The target is bS6, a protein of the small ribosomal subunit, from the Patescibacteria group. Its sequence, which may represent a single domain, is: MAKEKWTYRLIFELDPSFKTEDCESVFDGIKFFGKGFGITFDKPESMGTKELAYEINGFNRAGFWVMRFLLDKKKSFDAFNVFLNREKKIIRYLILKI

The site is largely helical. One stretch of the target presents the aromatic rings of F32, F33 and F37 alongside G29 and G36, which have no side chains. Another supplies D78, A79, V82, F83 and R86, then runs into a charged loop containing E87, K88 and K89.

The binder is a nanobody of 116 residues, which starts as: EVQLVESGGGLVQAGGSLRLSCAASGSTVSDSFVGWYRQAPGKQRVVVASILTESIINYSNSVKGRFTISRDNAKNTVYLQMNSLKPEDTAVYYCWLYDLSSRLYWGQGTQVTVSS

The two are predicted to dock like this:
Amino acid sequence: MAKEKWTYRLIFELDPSFKTEDCESVFDGIKFFGKGFGITFDKPESMGTKELAYEINGFNRAGFWVMRFLLDKKKSFDAFNVFLNREKKIIRYLILKI
Amino acid sequence: EVQLVESGGGLVQAGGSLRLSCAASGSTVSDSFVGWYRQAPGKQRVVVASILTESIINYSNSVKGRFTISRDNAKNTVYLQMNSLKPEDTAVYYCWLYDLSSRLYWGQGTQVTVSS
Repeated sequence: MAKEKWTYRLIFELDPSFKTEDCESVFDGIKFFGKGFGITFDKPESMGTKELAYEINGFNRAGFWVMRFLLDKKKSFDAFNVFLNREKKIIRYLILKI
Repeated sequence: EVQLVESGGGLVQAGGSLRLSCAASGSTVSDSFVGWYRQAPGKQRVVVASILTESIINYSNSVKGRFTISRDNAKNTVYLQMNSLKPEDTAVYYCWLYDLSSRLYWGQGTQVTVSS
């Protein structure tokens, strides 16, 4: 059965040396801008620190995080992606449909 | 130090108009995401409008078509033009700014009261 909404995972990578306050700043930005576009994120879950297959912005390792959300299948990520692309604390991110 | 100072609130009759201003110092409006939230008595602070880029401007459904967000980069100021005001628009209106360092700042708020 198809629903009007799809479930997504936002996977994002942070400096592995970030303290709690740095990580929470990123989570808060994601939630704040997501809410402004009608997106509600679940609480962030750590996937641990992992080695990267290649260096990204001087990092060989990153803290991996996931936040799940629902989005109307007719809606676009474009406006929310403006925030994600500008967020300097995010090394890389990926949005996967579940 | 980033400071946001809202002004322009007040008491207005239903159907009337108000223009809110938010003067920023310590950060540059043109380099930032900016917007307005409001908080009605006993309720949570909710989105009103935002500017992310010159082409990406968002409005809540309850104000779309009646409110217009804008900015004057030379004056480092954000505006909210509020037309066709309704009693349900009664709230404290807060300006916010999200700068290039990923810091979120809020103003102290300005009261808007719309009488029937």

Residues are numbered sequentially along each chain, without an antibody numbering scheme. All structures and outcomes here are computed predictions, not experimental findings. Each step mutates the parent sequence, meaning the best design so far, and is judged against it.

## Step 1: F33Y/Y98V

With F33Y/Y98V, the nanobody is predicted to bind far worse. In the parent sequence, binder F33 in CDR1 lies against target F33, V82, F83 and R86. Binder Y98 in CDR3 touches target F33 and F83, hydrogen-bonds to E87 and makes a backbone hydrogen bond with R86. The variant has no reliable pose, and the loss cannot be assigned to either mutation.

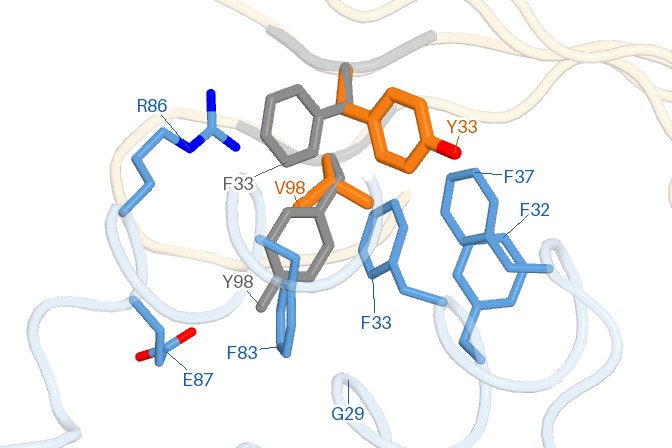
F33Y/Y98V is overlaid on the parent pose, with old side chains gray, new ones orange and target residues, including F33, F83 and E87, blue. Only one of the repeated predictions is pictured each time, with dashes for its possible hydrogen bonds; only those that persist from model to model count as bonds in the text.

## Step 2: L52H/Y98I

L52H/Y98I is predicted to impair binding severely. Binder L52 in CDR2 rests on target F37, and histidine makes this position more polar, while isoleucine removes the ring and hydroxyl of Y98. Either could be costly, but the complex is too uncertain to show new contacts.

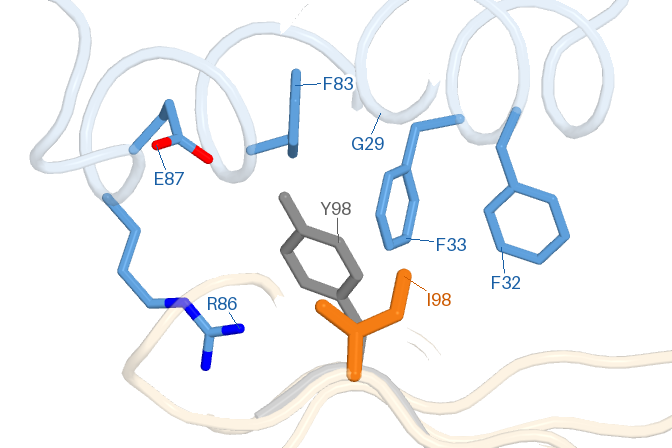
Y98I is overlaid on the parent pose near target F33, F83, R86 and E87.

## Step 3: Y98N

The single mutant Y98N is predicted to bind far worse. No dependable pose emerges. Asparagine can form hydrogen bonds, but it is probably too short and polar to cover target F33 and F83 while reaching E87 as tyrosine does.

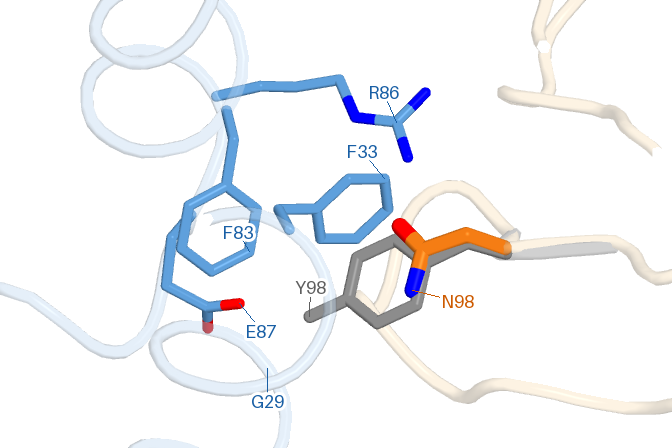
Y98N is superimposed on the parent pose beside target F33, F83 and E87.

## Step 4: L100D

L100D leaves predicted binding about the same, and is not retained. In CDR3, leucine's packing against target R86 gives way to aspartate's contact and salt bridge with K88. Binder Y98 gains contact with target G29, but both it and binder D99 lose their backbone hydrogen bonds with R86. The gains and losses appear to cancel.

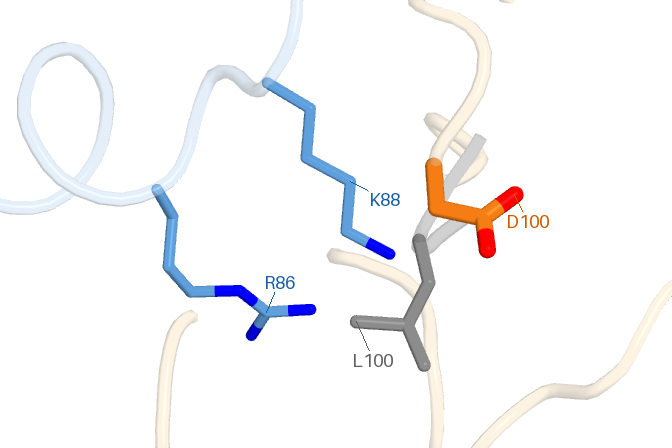
L100D is shown with target R86 and K88.

## Step 5: S32E/F33G

The CDR1 pair S32E/F33G is predicted to impair binding greatly. Binder S32 only grazes target R86, whereas binder F33 fills space against target F33, V82, F83 and R86. Glycine removes that ring and loosens the backbone, a plausible cause, although the variant cannot be placed with confidence and glutamate may contribute.

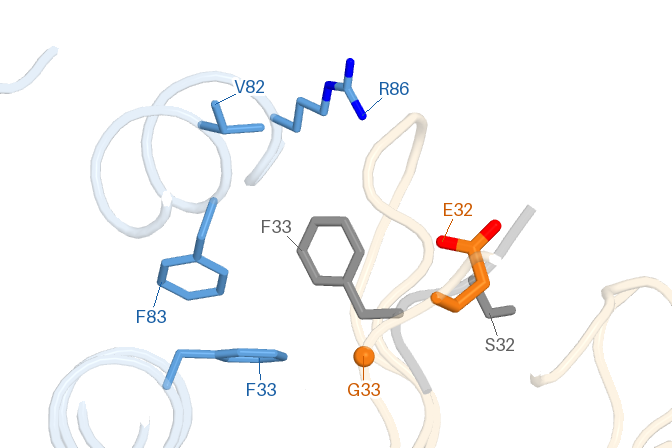
S32E/F33G is shown with target F33, V82, F83 and R86.

## Step 6: Y98L

With Y98L, the design is predicted to bind much worse. Leucine is hydrophobic enough for target F33 and F83, but lacks both a flat ring and a hydroxyl for E87. The pose is unresolved, yet the result suggests that hydrophobicity alone is insufficient here.

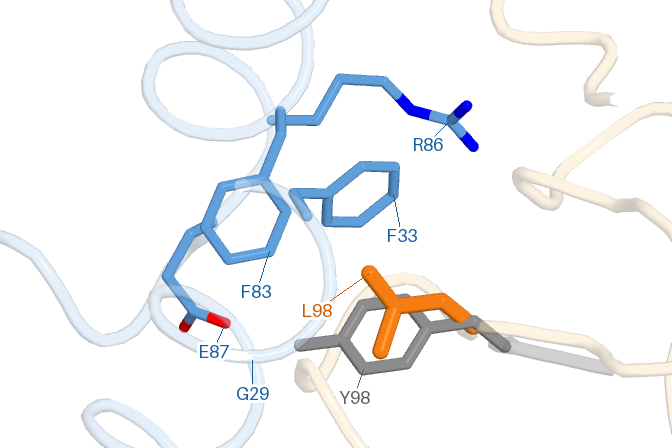
Y98L appears among target F33, F83, R86 and E87.

## Step 7: L52R/L104G

L52R/L104G is predicted to bind far worse. In the parent sequence, L52 meets target F37 and L104 in CDR3 meets target F32. The mutations bring a charge to one nonpolar contact and strip the side chain from the other. Either may be responsible, and no trustworthy pose is available.

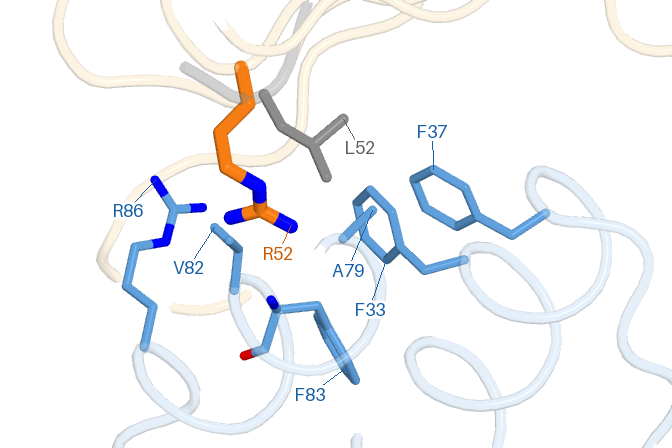
L52R is overlaid on the parent pose near target F37, A79, V82 and F83.

## Step 8: W96M

W96M is predicted to impair binding. Methionine at this CDR3 position still touches target F32 and F33, though a flexible chain probably fits them less well than a broad ring. Elsewhere, target R86 loses its backbone hydrogen bonds with binder Y98 and D99 and its packing with L100. Those bonds also vanish in step 4, but here no salt bridge arises to compensate.

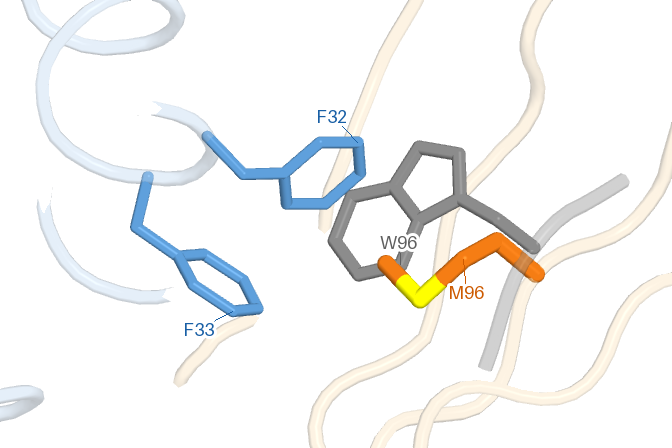
W96M is shown against target F32 and F33.

## Step 9: Y98Q

The Y98Q variant is predicted to bind far worse. Glutamine reaches farther than asparagine, yet it too yields no settled pose. A polar tip apparently cannot replace a tyrosine that both bonds to target E87 and lays a ring against F33 and F83.

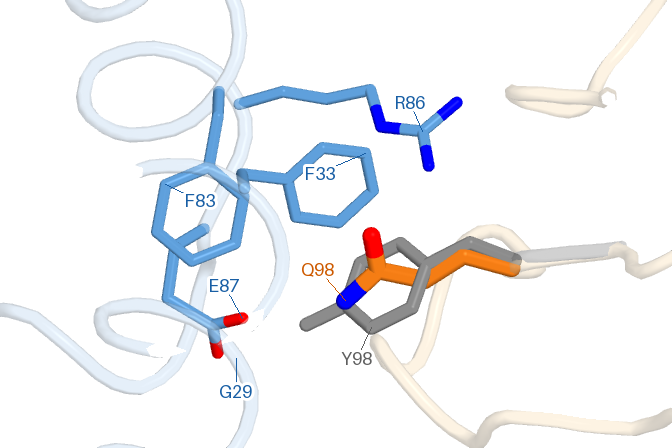
Y98Q is superimposed on the parent pose near target F33, F83 and E87.

## Step 10: S32N/L100S

Together, S32N/L100S are predicted to impair binding. Both original residues adjoin target R86, S32 marginally and L100 through packing. Serine may give up that packing without the compensation aspartate finds, but the pose is uncertain and the asparagine's share is unknown.

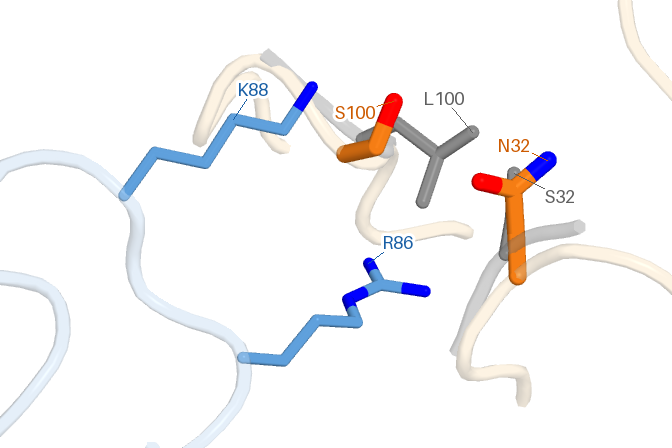
S32N/L100S is shown with target R86 and K88.

## Step 11: I56Y/W96Y

I56Y/W96Y is predicted to improve binding and becomes the parent sequence. In CDR2, Y56 keeps isoleucine's contacts with target A79 and V82 and extends to F37 and D78. The smaller ring at binder position 96 keeps target F32 but releases F33.

The surrounding interface adjusts. Binder F33 leaves target V82 and F83 for F32 and F37, binder S50 gains a hydrogen bond to the backbone of target G36, and binder D31 loses its backbone hydrogen bond with R86. Fuller coverage around target G36 and F37 may explain the gain, though neither mutation can be credited alone.

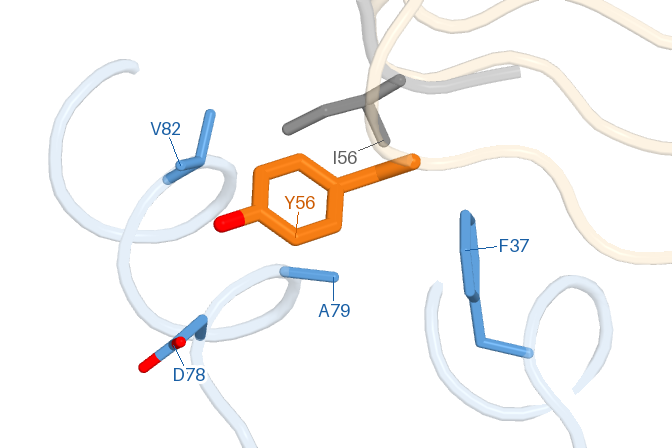
I56Y is shown with target F37, D78, A79 and V82.

## Step 12: Y98W

With Y98W, the nanobody is predicted to bind worse. Tryptophan preserves the packing that Y98 now makes on target G29 and F83 and adds a backbone hydrogen bond with R86, but loses the bond to E87. Binder F33 slips from target F32 and F37 toward F83 and R86, and binder S50 lets go of G36, although binder D31 regains its bond with R86. An aromatic ring seems to sustain a pose, while tyrosine's size and hydroxyl suit it better.

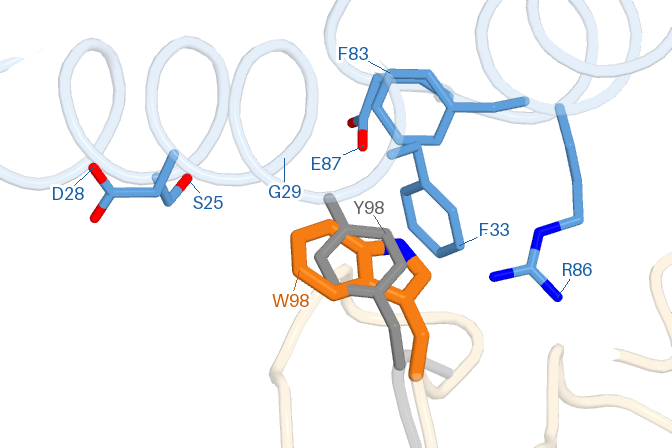
Y98W appears among target G29, F83, R86 and E87.

## Step 13: Y56H

Y56H is predicted to bind better and is carried forward alongside Y96. Histidine retains target F37, D78 and A79 while giving up V82. That shorter reach does not itself explain the gain, but a compact ring able to donate a hydrogen bond may suit the neighbourhood of acidic D78.

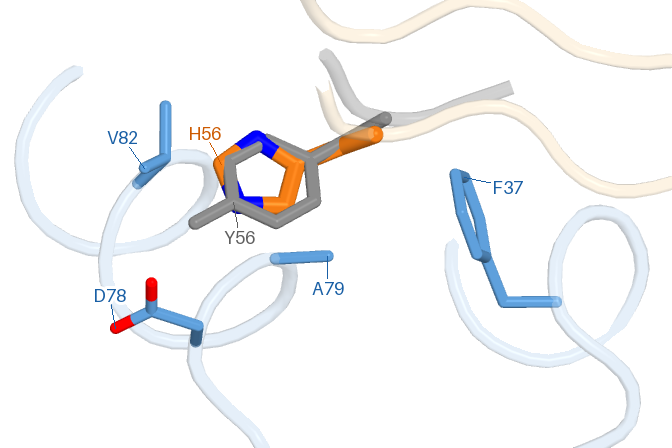
Y56H is shown beside target F37, D78, A79 and V82.

## Step 14: L100H

L100H is predicted to improve binding greatly, and joins the parent sequence. Leucine touches only target R86. Histidine lies against F83, R86 and E87, hydrogen-bonds to E87, and forms a main-chain hydrogen bond with the backbone of K88. Nearby, binder Y98 adds packing on E87, while binder S102 exchanges its hydrogen bond to E87 for contact with K89. A polar ring probably suits this junction of helix and charged loop because it offers both a flat packing surface and hydrogen bonding, a combination that leucine and aspartate lack.

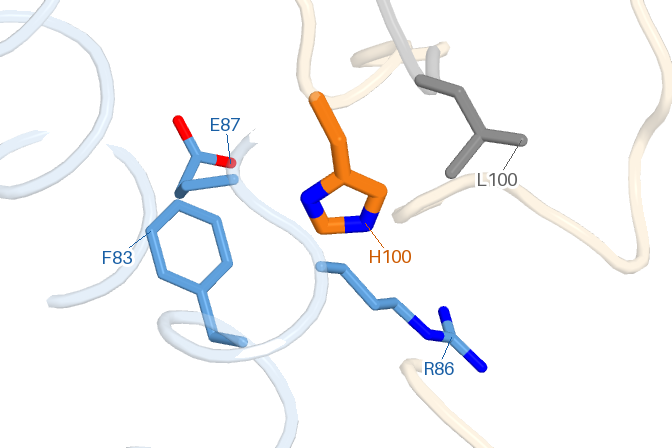
L100H is shown with target F83, R86 and E87.

## Step 15: T53I

The T53I variant is predicted to bind far worse. Threonine in CDR2 merely brushes target V82 and R86, whereas isoleucine packs against R86. Binder L52 gains target F33, but binder F33 moves from target F32 and F37 to F83 and R86, and the bond from binder S50 to G36 disappears. As in step 12, a local gain seems to come at the expense of the wider fit.

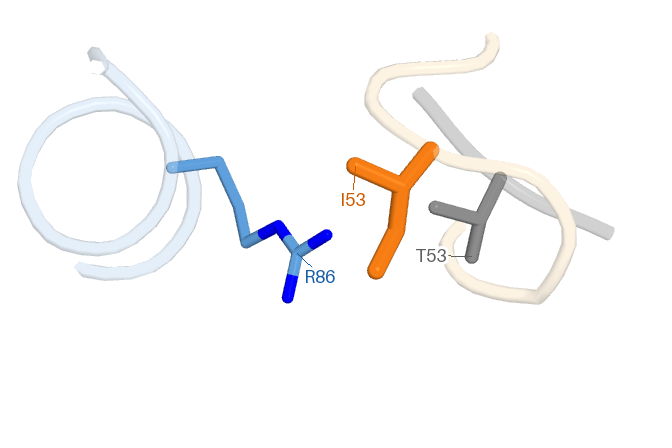
T53I is shown beside target R86, with the parent binder overlaid on the new pose.

## Step 16: L52S/T53N

L52S/T53N is predicted to impair binding sharply. By now, binder L52 spans target F37, A79, V82 and F83 and makes a backbone hydrogen bond with R86, while T53 remains peripheral. Serine is probably too small and polar for that hydrophobic patch, but the variant has no reliable pose and T53N may share the cost.

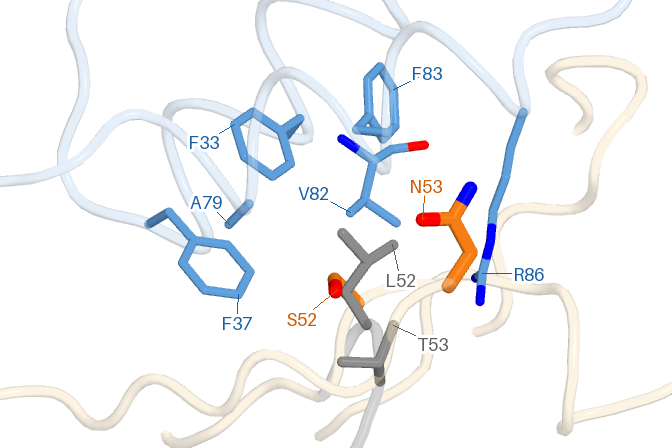
L52S/T53N is overlaid on the parent pose near target F37, A79, V82, F83 and R86.

## Step 17: Y96W/H100S

With Y96W/H100S, the design is predicted to bind much worse. Tryptophan keeps target F32 and recovers F33, but serine loses histidine's packing and hydrogen bonds and scarcely reaches K88. Binder F33, S50 and L52 change their contacts as in step 15. Given step 14, losing histidine is a likely contributor, though the mutations are not separated here.

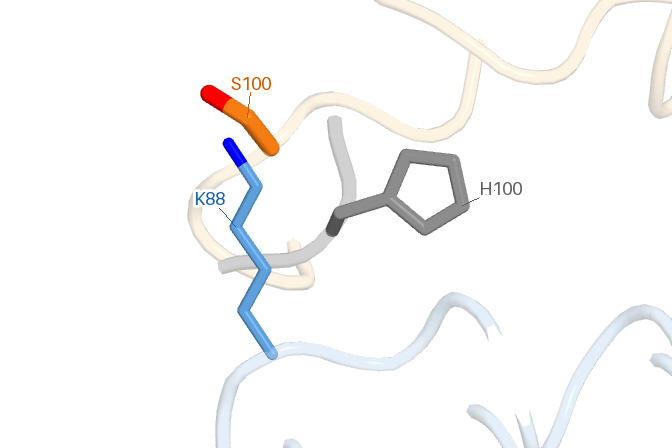
H100S is shown near target K88, with the parent binder overlaid on the new pose.

## Step 18: S50D/L104Y

S50D/L104Y is predicted to impair binding severely. Binder S50 in CDR2 sits against target G36 and bonds to its backbone, a close approach that may not accommodate a carboxylate. Tyrosine could also crowd target F32, where L104 rests. Without a dependable pose, both explanations remain tentative.

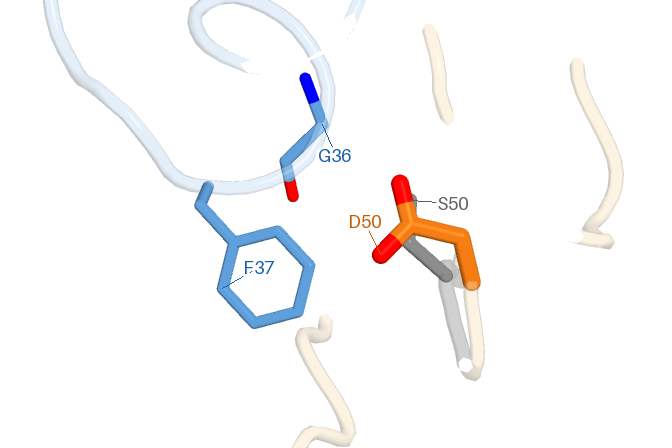
S50D is superimposed on the parent pose beside target G36 and F37.

## The resulting design

The best design comes from step 14 and carries I56H/W96Y/L100H relative to the start. It is predicted to bind far better than the starting nanobody, with a confidently modelled interface. Its sequence is: EVQLVESGGGLVQAGGSLRLSCAASGSTVSDSFVGWYRQAPGKQRVVVASILTESHINYSNSVKGRFTISRDNAKNTVYLQMNSLKPEDTAVYYCYLYDHSSRLYWGQGTQVTVSS

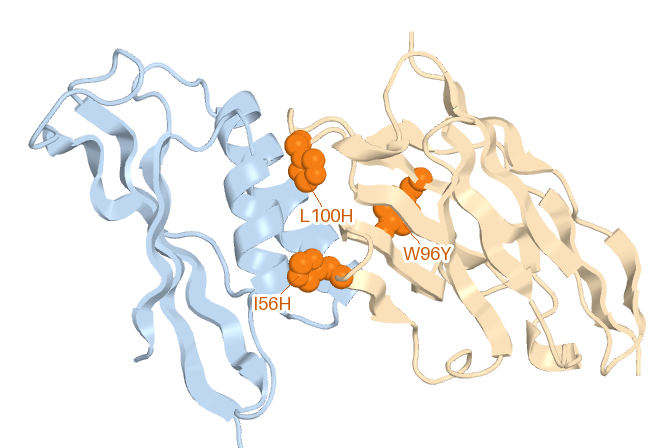
The final complex shows the target in pale blue and the binder in pale orange, with the side chains of I56H/W96Y/L100H as orange spheres.

The predictions favor a hydrophobic centre bordered by rings that can hydrogen-bond. Binder F33 covers target F32, F33 and F37, while binder L52 bridges F37, A79, V82 and F83. Binder Y96 and L104, with framework Y37 and W106, gather around target F32. Binder S50 and N58 offer small, neutral polar groups to the backbone of target G36. Support for most of these residues comes from contacts and paired mutations, so their individual weights are uncertain.

Single mutations give clearer guidance. The predictions favor tyrosine at binder position 98 and histidine at 100, each packing on target F83 and bonding to E87, and histidine at 56, which bonds to target D78 in the final model. They disfavor replacing binder Y98, especially with a nonaromatic residue, as well as methionine at 96 and isoleucine at 53. More tentatively, they argue against making binder F33, L52 or L104 smaller or more polar, and against changes that draw binder F33 away from target F32 and F37 or detach binder S50 from target G36.